# An antibody Fv against a DUF3343 protein

The starting design was an antibody Fv, modelled with both variable domains resting on a DUF3343 domain-containing protein from Anaerotruncus colihominis. All structures here were computed, and each outcome came from comparing predicted interfaces, with nothing measured.

Target sequence: MTGYGVIAFESTHLAMQAERRLREAFPIAMMPTPRSITASCGISVRFSLADLDAVTEAMRSIGPDGGWQVHCL

Starting design: VH: EVQLVQSGAEVKKPGSSVKVSCKASGGTFRTLLISWVRQAPGQGLEWMGVIMSSIGLINYAQKFQGRVTITADESTSTAYMELSSLRSEDTAVYYCARSDEEYYYIGGMAYWGQGTLVTVSS VL: NFMLTQPHSVSESPGKTVTISCTRSSGNVGINGVQWYQQRPGSAPTTVIYDNTKRPSGVPDRFSGSIDSSSNSASLTISGLKTEDEADYYCQSEDSSNREEVFGGGTKLTVL

Here is the predicted structure of the unmutated complex.
């Protein structure tokens, strides 16, 4: 239950869509993409790892395969 | 009410710099994408860069990298674009534009300022 | 790295329908959303379509956007043309490879 998830996005378009959609169902925050994640538009979403499965499933309906990645930190 | 009010027209000499301001009202400034776009007389729209101050995001078009600086002042809800080493081909109307809080994404450019004419002449 | 290509101009009579194309040179045209902007002479652009097909509040439903995957193009369609629709129209989409926004060259719509 410690730690958090980060979603990185290939595009600003998807990052903003995802933030808007996920905010409706989950406690999330926008954050700068961690420097260790270099293939990204620079906008990321932080979420609780308690919500990992639900957030991941939500992202499958929001964005195309390959446009986003989940990282556990 | 969403409004973007830009600073007034400027006449500049080649080699100088210009700094255009864009005051945003309506909404939460720090979470907006604020973009800068220019349009030379009789020409199309040309994207220059974007800022989102809440997360420190700043991106510049490669064409302007090294000459453009985009900043924001959250306390006054104002974004700035500074273009240095001006040339006559930099004569253009400079627009700021912002994202919408209610739609998914409109390219970061849902609402536009009135434009600022910058004329670069000897 | 891609370009968006629009016809330079189109014209049509009041009451008729016009379609303005926006062809992307590489990669999927609709993948990051296509926006369309209207710019009347002397005015700032305004958004008429976002995210390929959606209309902002206040934009009449005679404006519609579409994607054609086979030609890799987006289209803005304006039905029931009015003289007030005479303007320049720009498509725009994000290039995620370099974190830039790309505009098409613009199309001048004349309503005869």

Numbering is sequential along each chain, and binder residues are marked VH or VL. VH Leu33, Met52, Ile55 and Leu57 covered a hydrophobic patch on the target, formed by helical Met16 and the strand residues Met30, Met31, Pro32 and Ile43. CDR-H3 ran alongside target Arg20. VL Asn32, Asp51, Glu94 and Ser96 met a more polar stretch comprising target Ser11, Thr12, His13 and Gln17, while VL Arg99 reached the target loop at Ser40 and Cys41. Each round applied its changes to the best design so far.

Round 1. The predicted verdict on VH Y103E with VL G33N/E94Y was much worse binding. VL Glu94 had lain against target Ser11 and Thr12, hydrogen bonding to the Thr12 side chain and the backbone of Thr12 and His13. VH Tyr103 and VL Gly33 had only grazed the target. The variant could not be placed reliably, and although losing the glutamate was a plausible cause, the three changes could not be separated.

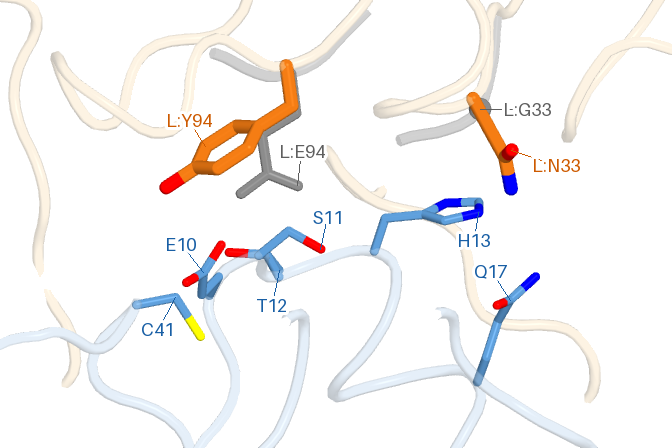
VL G33N/E94Y laid onto the earlier pose near target Ser11, Thr12 and His13, with old side chains gray, new ones orange and target residues blue. Each close-up shows one of several predicted models, with close polar atoms joined by dashes; the text counts only contacts that most of the models share.

Round 2. With VH I55V and VL N32P/G33N, modelled binding came out far weaker than for the start, and no convincing pose emerged. VH Ile55 had packed against target Met30, Met31, Pro32 and Ile43, and VL Asn32 had hydrogen bonded to target Ser11 and His13. Valine offers less hydrophobic surface, while adding proline and removing glycine both restrict a loop, so any of these may have contributed.

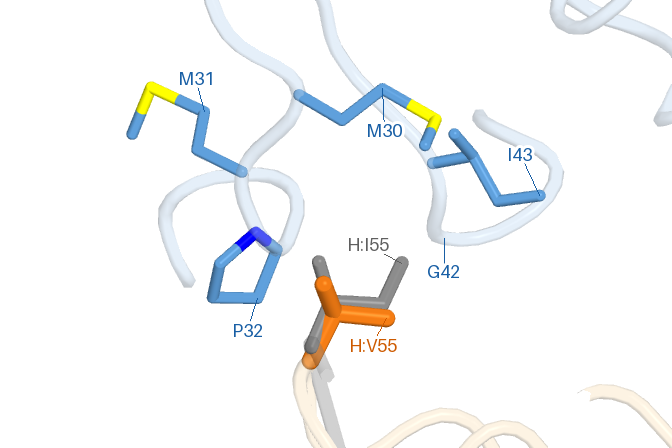
VH I55V laid onto the earlier pose beside target Met30, Met31, Pro32 and Ile43.

Round 3. All told, the VL G30R variant was predicted to bind more weakly than the start. VL Gly30 had made no consistent contact with the target, and the variant's placement was uncertain, so contacts did not explain the loss. Perhaps CDR-L1 needed the backbone freedom of glycine.

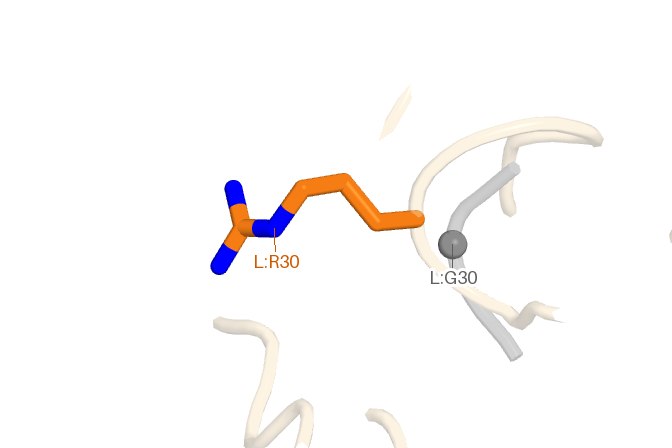
VL G30R laid onto the earlier pose, with no target residue near enough to be drawn.

Round 4. The variant carried VH Y104W and VL S96W/R99H; its computed affinity fell sharply, and its position on the target was unresolved. Previously VH Tyr104 had leaned on target Arg20 and Arg21, VL Ser96 had touched target Ser11, and VL Arg99 had hydrogen bonded to the backbone of target Ser40. The tryptophans may have been too bulky, or the histidine too short.

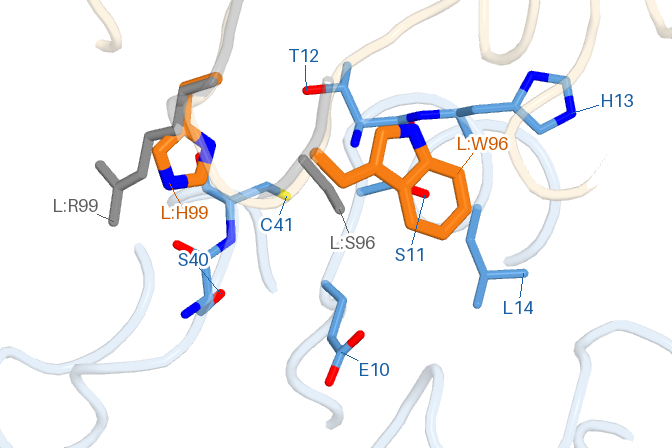
VL S96W/R99H superposed on the earlier pose near target Glu10, Ser11, Ser40 and Cys41.

Round 5. For VH I55T/Y103R with VL E94D, the verdict was a large drop in predicted binding. No dependable complex was obtained. Threonine put a hydroxyl where VH Ile55 had met hydrophobic residues, and aspartate shortened the carboxylate's reach toward target Thr12 and His13. Either could have hurt, as could bringing an arginine near target Arg20.

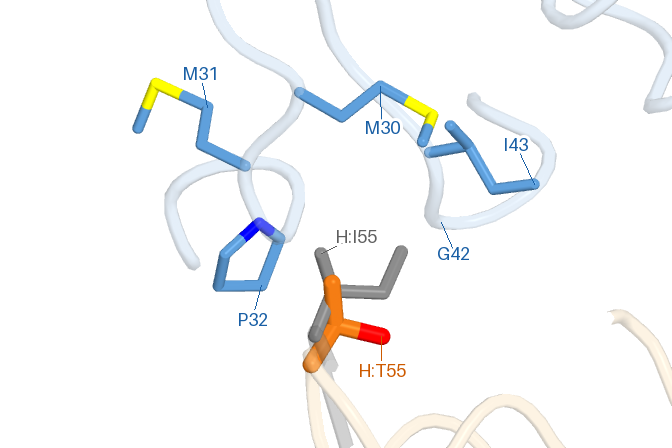
VH I55T superposed on the earlier pose beside target Met30, Pro32 and Ile43.

Round 6. With VH L33P, predicted binding came out far weaker than for the start. The leucine had rested on target Met16, and the proline variant found no well-defined position. Proline lacks both leucine's reach and a backbone NH, so it probably gave up that packing and may also have distorted the end of CDR-H1.

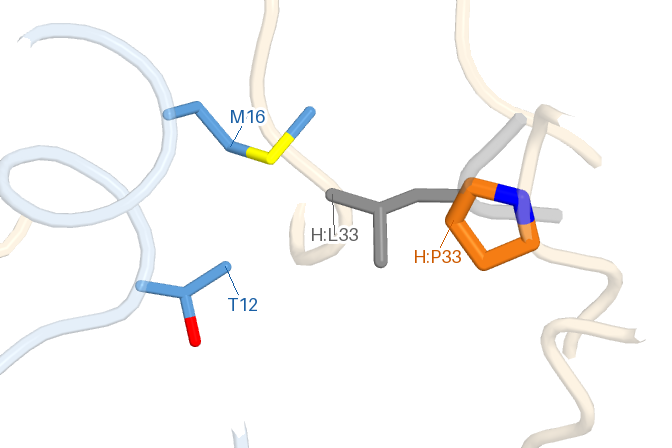
VH L33P with target Thr12 and Met16.

Round 7. Overall, the VL E94H variant was expected to bind much more weakly, and it could not be seated with confidence. Here the glutamate was replaced on its own. Target Thr12 and His13 lay at the start of a helix, where exposed backbone NH groups make a natural site for a carboxylate. A largely neutral histidine ring presumably could not cap the helix in the same way.

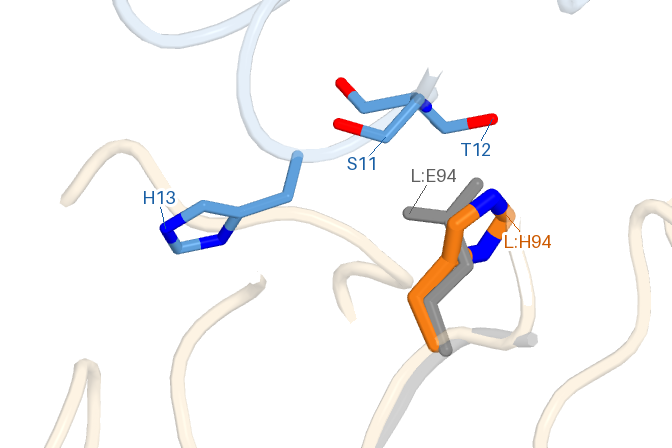
VL E94H laid onto the earlier pose at target Ser11, Thr12 and His13.

Round 8. The change was VH I55N; modelled affinity decreased steeply relative to the start, leaving no trustworthy pose. Asparagine is close to isoleucine in size, but its amide is costly to bury without hydrogen-bond partners. The target surface around Met30, Pro32 and Ile43 probably offered little in return.

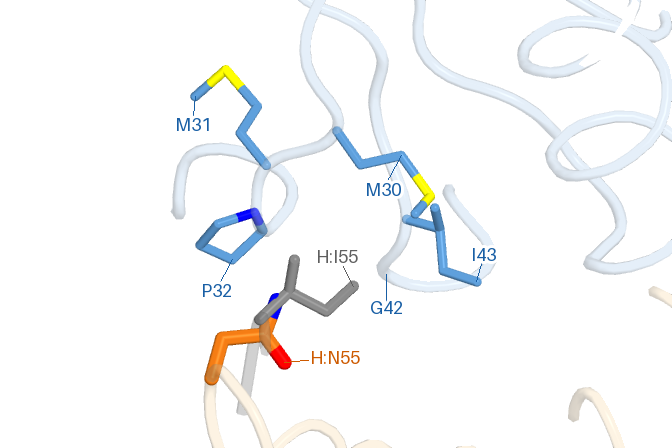
VH I55N laid onto the earlier pose against target Met30, Met31, Pro32 and Ile43.

Round 9. The predicted verdict on VH L57Y/E101N/E102Y was improved binding, and this became the best design so far. VH Tyr57 kept the leucine's contact with target Ile43 and extended it to Gly42. VH positions 101 and 102 still hydrogen bonded to target Arg20 through their backbone, which may be why they tolerated new side chains. Elsewhere VH Thr31 gained packing on target Met30, and VH Tyr105 on target Gln17. VL Ser96 traded its contact with target Ser11 for a hydrogen bond to the backbone of target Glu10, and VL Asn32 lost its bond to that serine. Broader packing may explain the gain, but no single change could be credited.

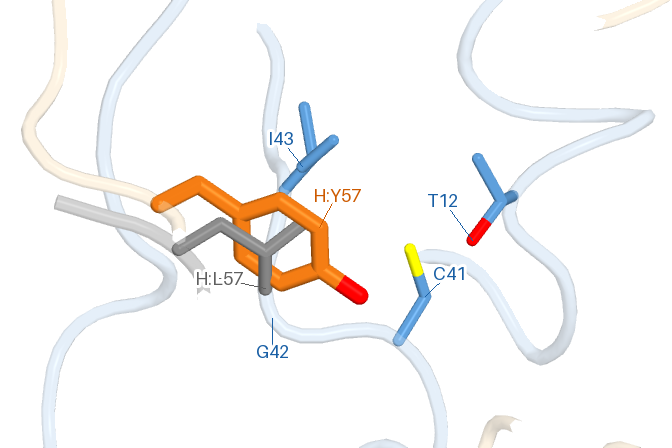
VH L57Y with target Thr12, Cys41, Gly42 and Ile43.

Round 10. With VH N101D/Y102D/Y105D, computed binding came out weaker than for the round 9 design. VH Tyr105 had lain across target His13, Met16 and Gln17, whereas aspartate made no lasting contact. The backbone bond at VH 101 moved from target Arg20 to Arg23, and VH Asp102 merely brushed both. Acidic residues might seem suited to these arginines, but any attraction apparently failed to offset the lost contacts.

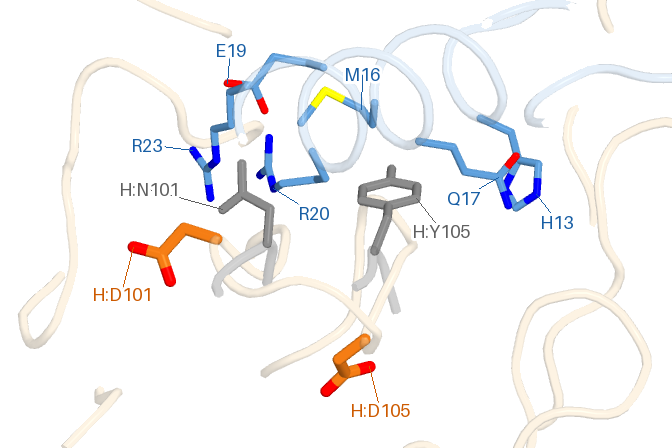
VH N101D/Y105D with target His13, Met16, Gln17, Arg20 and Arg23.

Round 11. All told, the VH M52I variant was predicted to bind far more weakly than the best design so far. Methionine had bridged target Met16 and Met30, while isoleucine touched target Ile43 instead. VH Thr31 and Leu33 also lost their packing, and VH Tyr102 its backbone bond. VH Arg30 gained a salt bridge to target Glu19 but sat against the like-charged target Arg23. The long, flexible methionine seemed to keep the whole patch seated.

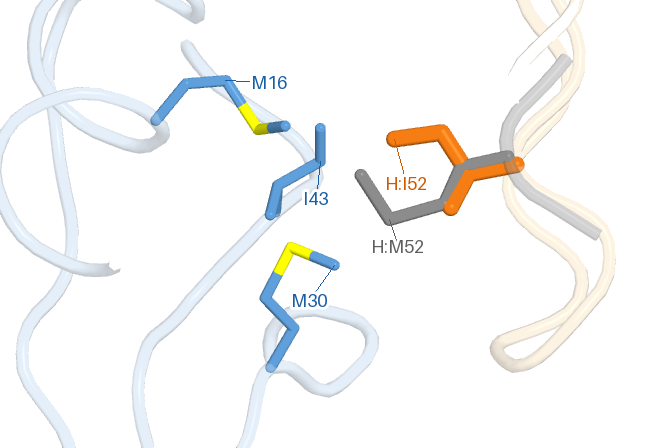
VH M52I with target Met16, Met30 and Ile43.

Round 12. The variant carried VL E94S; its predicted affinity fell far below that of the round 9 design, with no clear binding position. Serine can hydrogen bond, but it is short and uncharged. Together with the histidine result, this suggested that the site at target Thr12 and His13 needed more than a polar side chain.

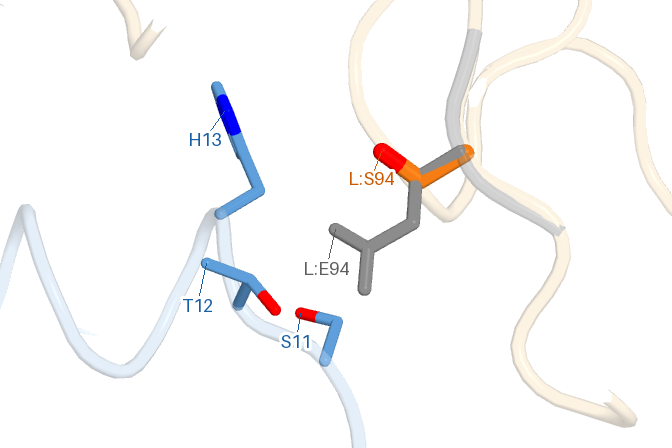
VL E94S superposed on the earlier pose at target Ser11, Thr12 and His13.

Round 13. For VH Y105L, the modelled verdict was worse binding. Leucine kept the contact with target Met16 but lost those with His13 and Gln17. VH Tyr104 settled against target Arg20, while VH Tyr102 lost its backbone bond to it. Hydrophobicity alone appeared insufficient where the broad ring had spanned a turn of helix.

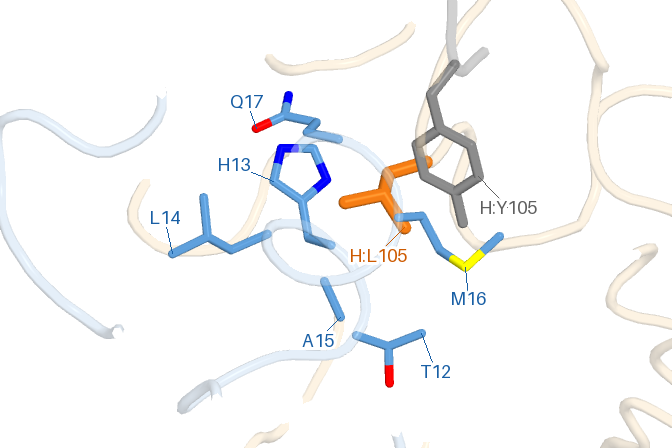
VH Y105L near target His13, Met16 and Gln17, with the old binder laid onto the new pose.

Round 14. With VH L33I, expected binding came out far weaker than for the best design so far. Isoleucine only skimmed target Met16, VH Thr31 left target Met30, and VH Tyr105 came away from target His13 and Gln17. Restored VL contacts with target Ser11 did not compensate. As with proline, the likely trouble was shape, here a branch lying one carbon closer to the backbone.

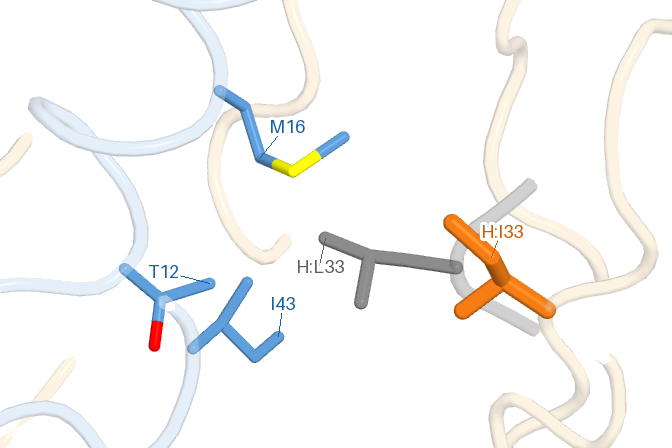
VH L33I with target Thr12, Met16 and Ile43.

Round 15. On balance, the VH Y103K variant was predicted to bind more strongly, and it replaced the round 9 design as the best so far. Tyrosine had hardly reached target Arg20 and Glu24, whereas lysine packed against Glu24. Opposite charges probably helped, although no salt bridge was identified. The gain came despite VL Ser96 and Arg99 losing hydrogen bonds to the target backbone at Glu10 and Ala39, respectively.

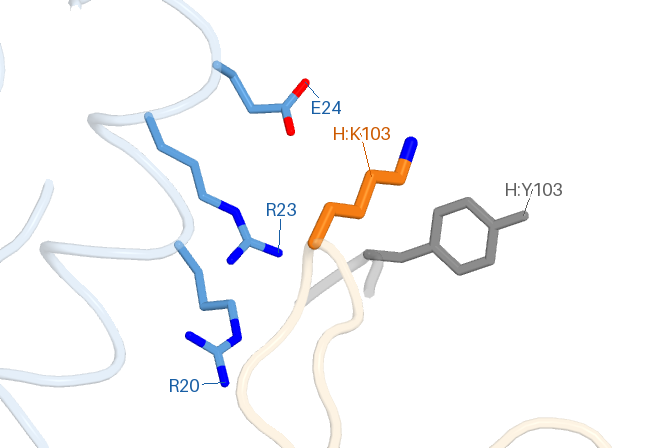
VH Y103K with target Arg20, Arg23 and Glu24.

Round 16. The change was VL G33R; computed affinity dropped greatly relative to the round 15 design. Arginine, like glycine, only grazed target His13, but the Fv shifted. VH Ile106 came against that histidine, VL Asn32 lost its backbone bond to it, and VL Asp51 lost its bond to target Gln17. There was probably too little room for a large side chain.

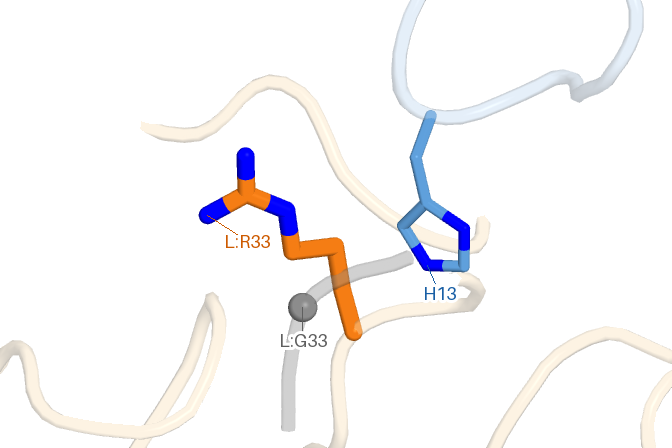
VL G33R beside target His13.

Round 17. The predicted verdict on VH K103Y with VL E94Y/S96R was much worse binding than for the round 15 design, and the pose was undetermined. The variant gave up both the lysine at target Glu24 and the helix-capping glutamate, each favored in earlier single changes. Those losses may have sufficed, leaving unknown the effect of replacing VL Ser96, which had made only glancing contacts.

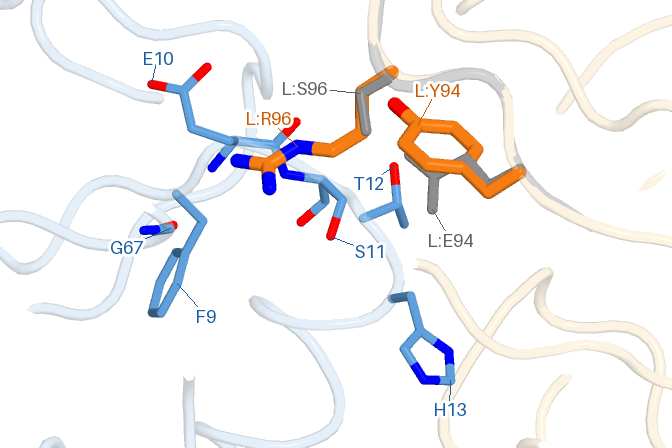
VL E94Y/S96R laid onto the earlier pose near target Glu10, Ser11, Thr12 and His13.

The best design overall came from round 15 and carried VH L57Y/E101N/E102Y/Y103K, with VL unchanged. Its interface was modelled with confidence, and its predicted binding was far better than that of the start.

Final design: VH: EVQLVQSGAEVKKPGSSVKVSCKASGGTFRTLLISWVRQAPGQGLEWMGVIMSSIGYINYAQKFQGRVTITADESTSTAYMELSSLRSEDTAVYYCARSDNYKYYIGGMAYWGQGTLVTVSS VL: NFMLTQPHSVSESPGKTVTISCTRSSGNVGINGVQWYQQRPGSAPTTVIYDNTKRPSGVPDRFSGSIDSSSNSASLTISGLKTEDEADYYCQSEDSSNREEVFGGGTKLTVL

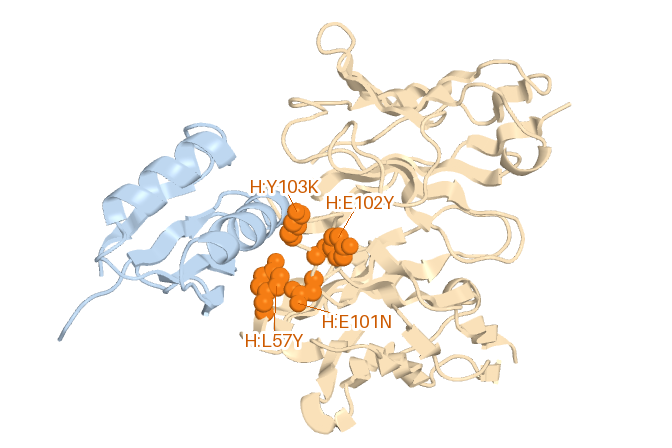
The whole final complex, with the target pale blue, the binder pale orange and side chains that differ from the start as orange spheres.

On the target's hydrophobic patch, the predictions favored closely fitted nonpolar side chains: VH Leu33 on Met16, VH Met52 across Met16 and Met30, and VH Ile55 on the strands. Along the target helix they favored an aromatic ring at VH 105 and a lysine at VH 103 facing Glu24. VH Tyr57, Asn101 and Tyr102 were supported only as a group, the first covering target Gly42 and Ile43 and the others offering backbone to target Arg23 and Arg20. At the start of the helix they favored the long carboxylate of VL Glu94, accompanied by hydrogen bonds from VL Asn32, Asp51 and Arg99, whose separate importance was untested. They argued against replacing that glutamate, making VH 55 polar, putting isoleucine at VH 33 or 52 or proline at VH 33, shrinking VH Tyr105, and exchanging VL Gly30 or Gly33 for arginine.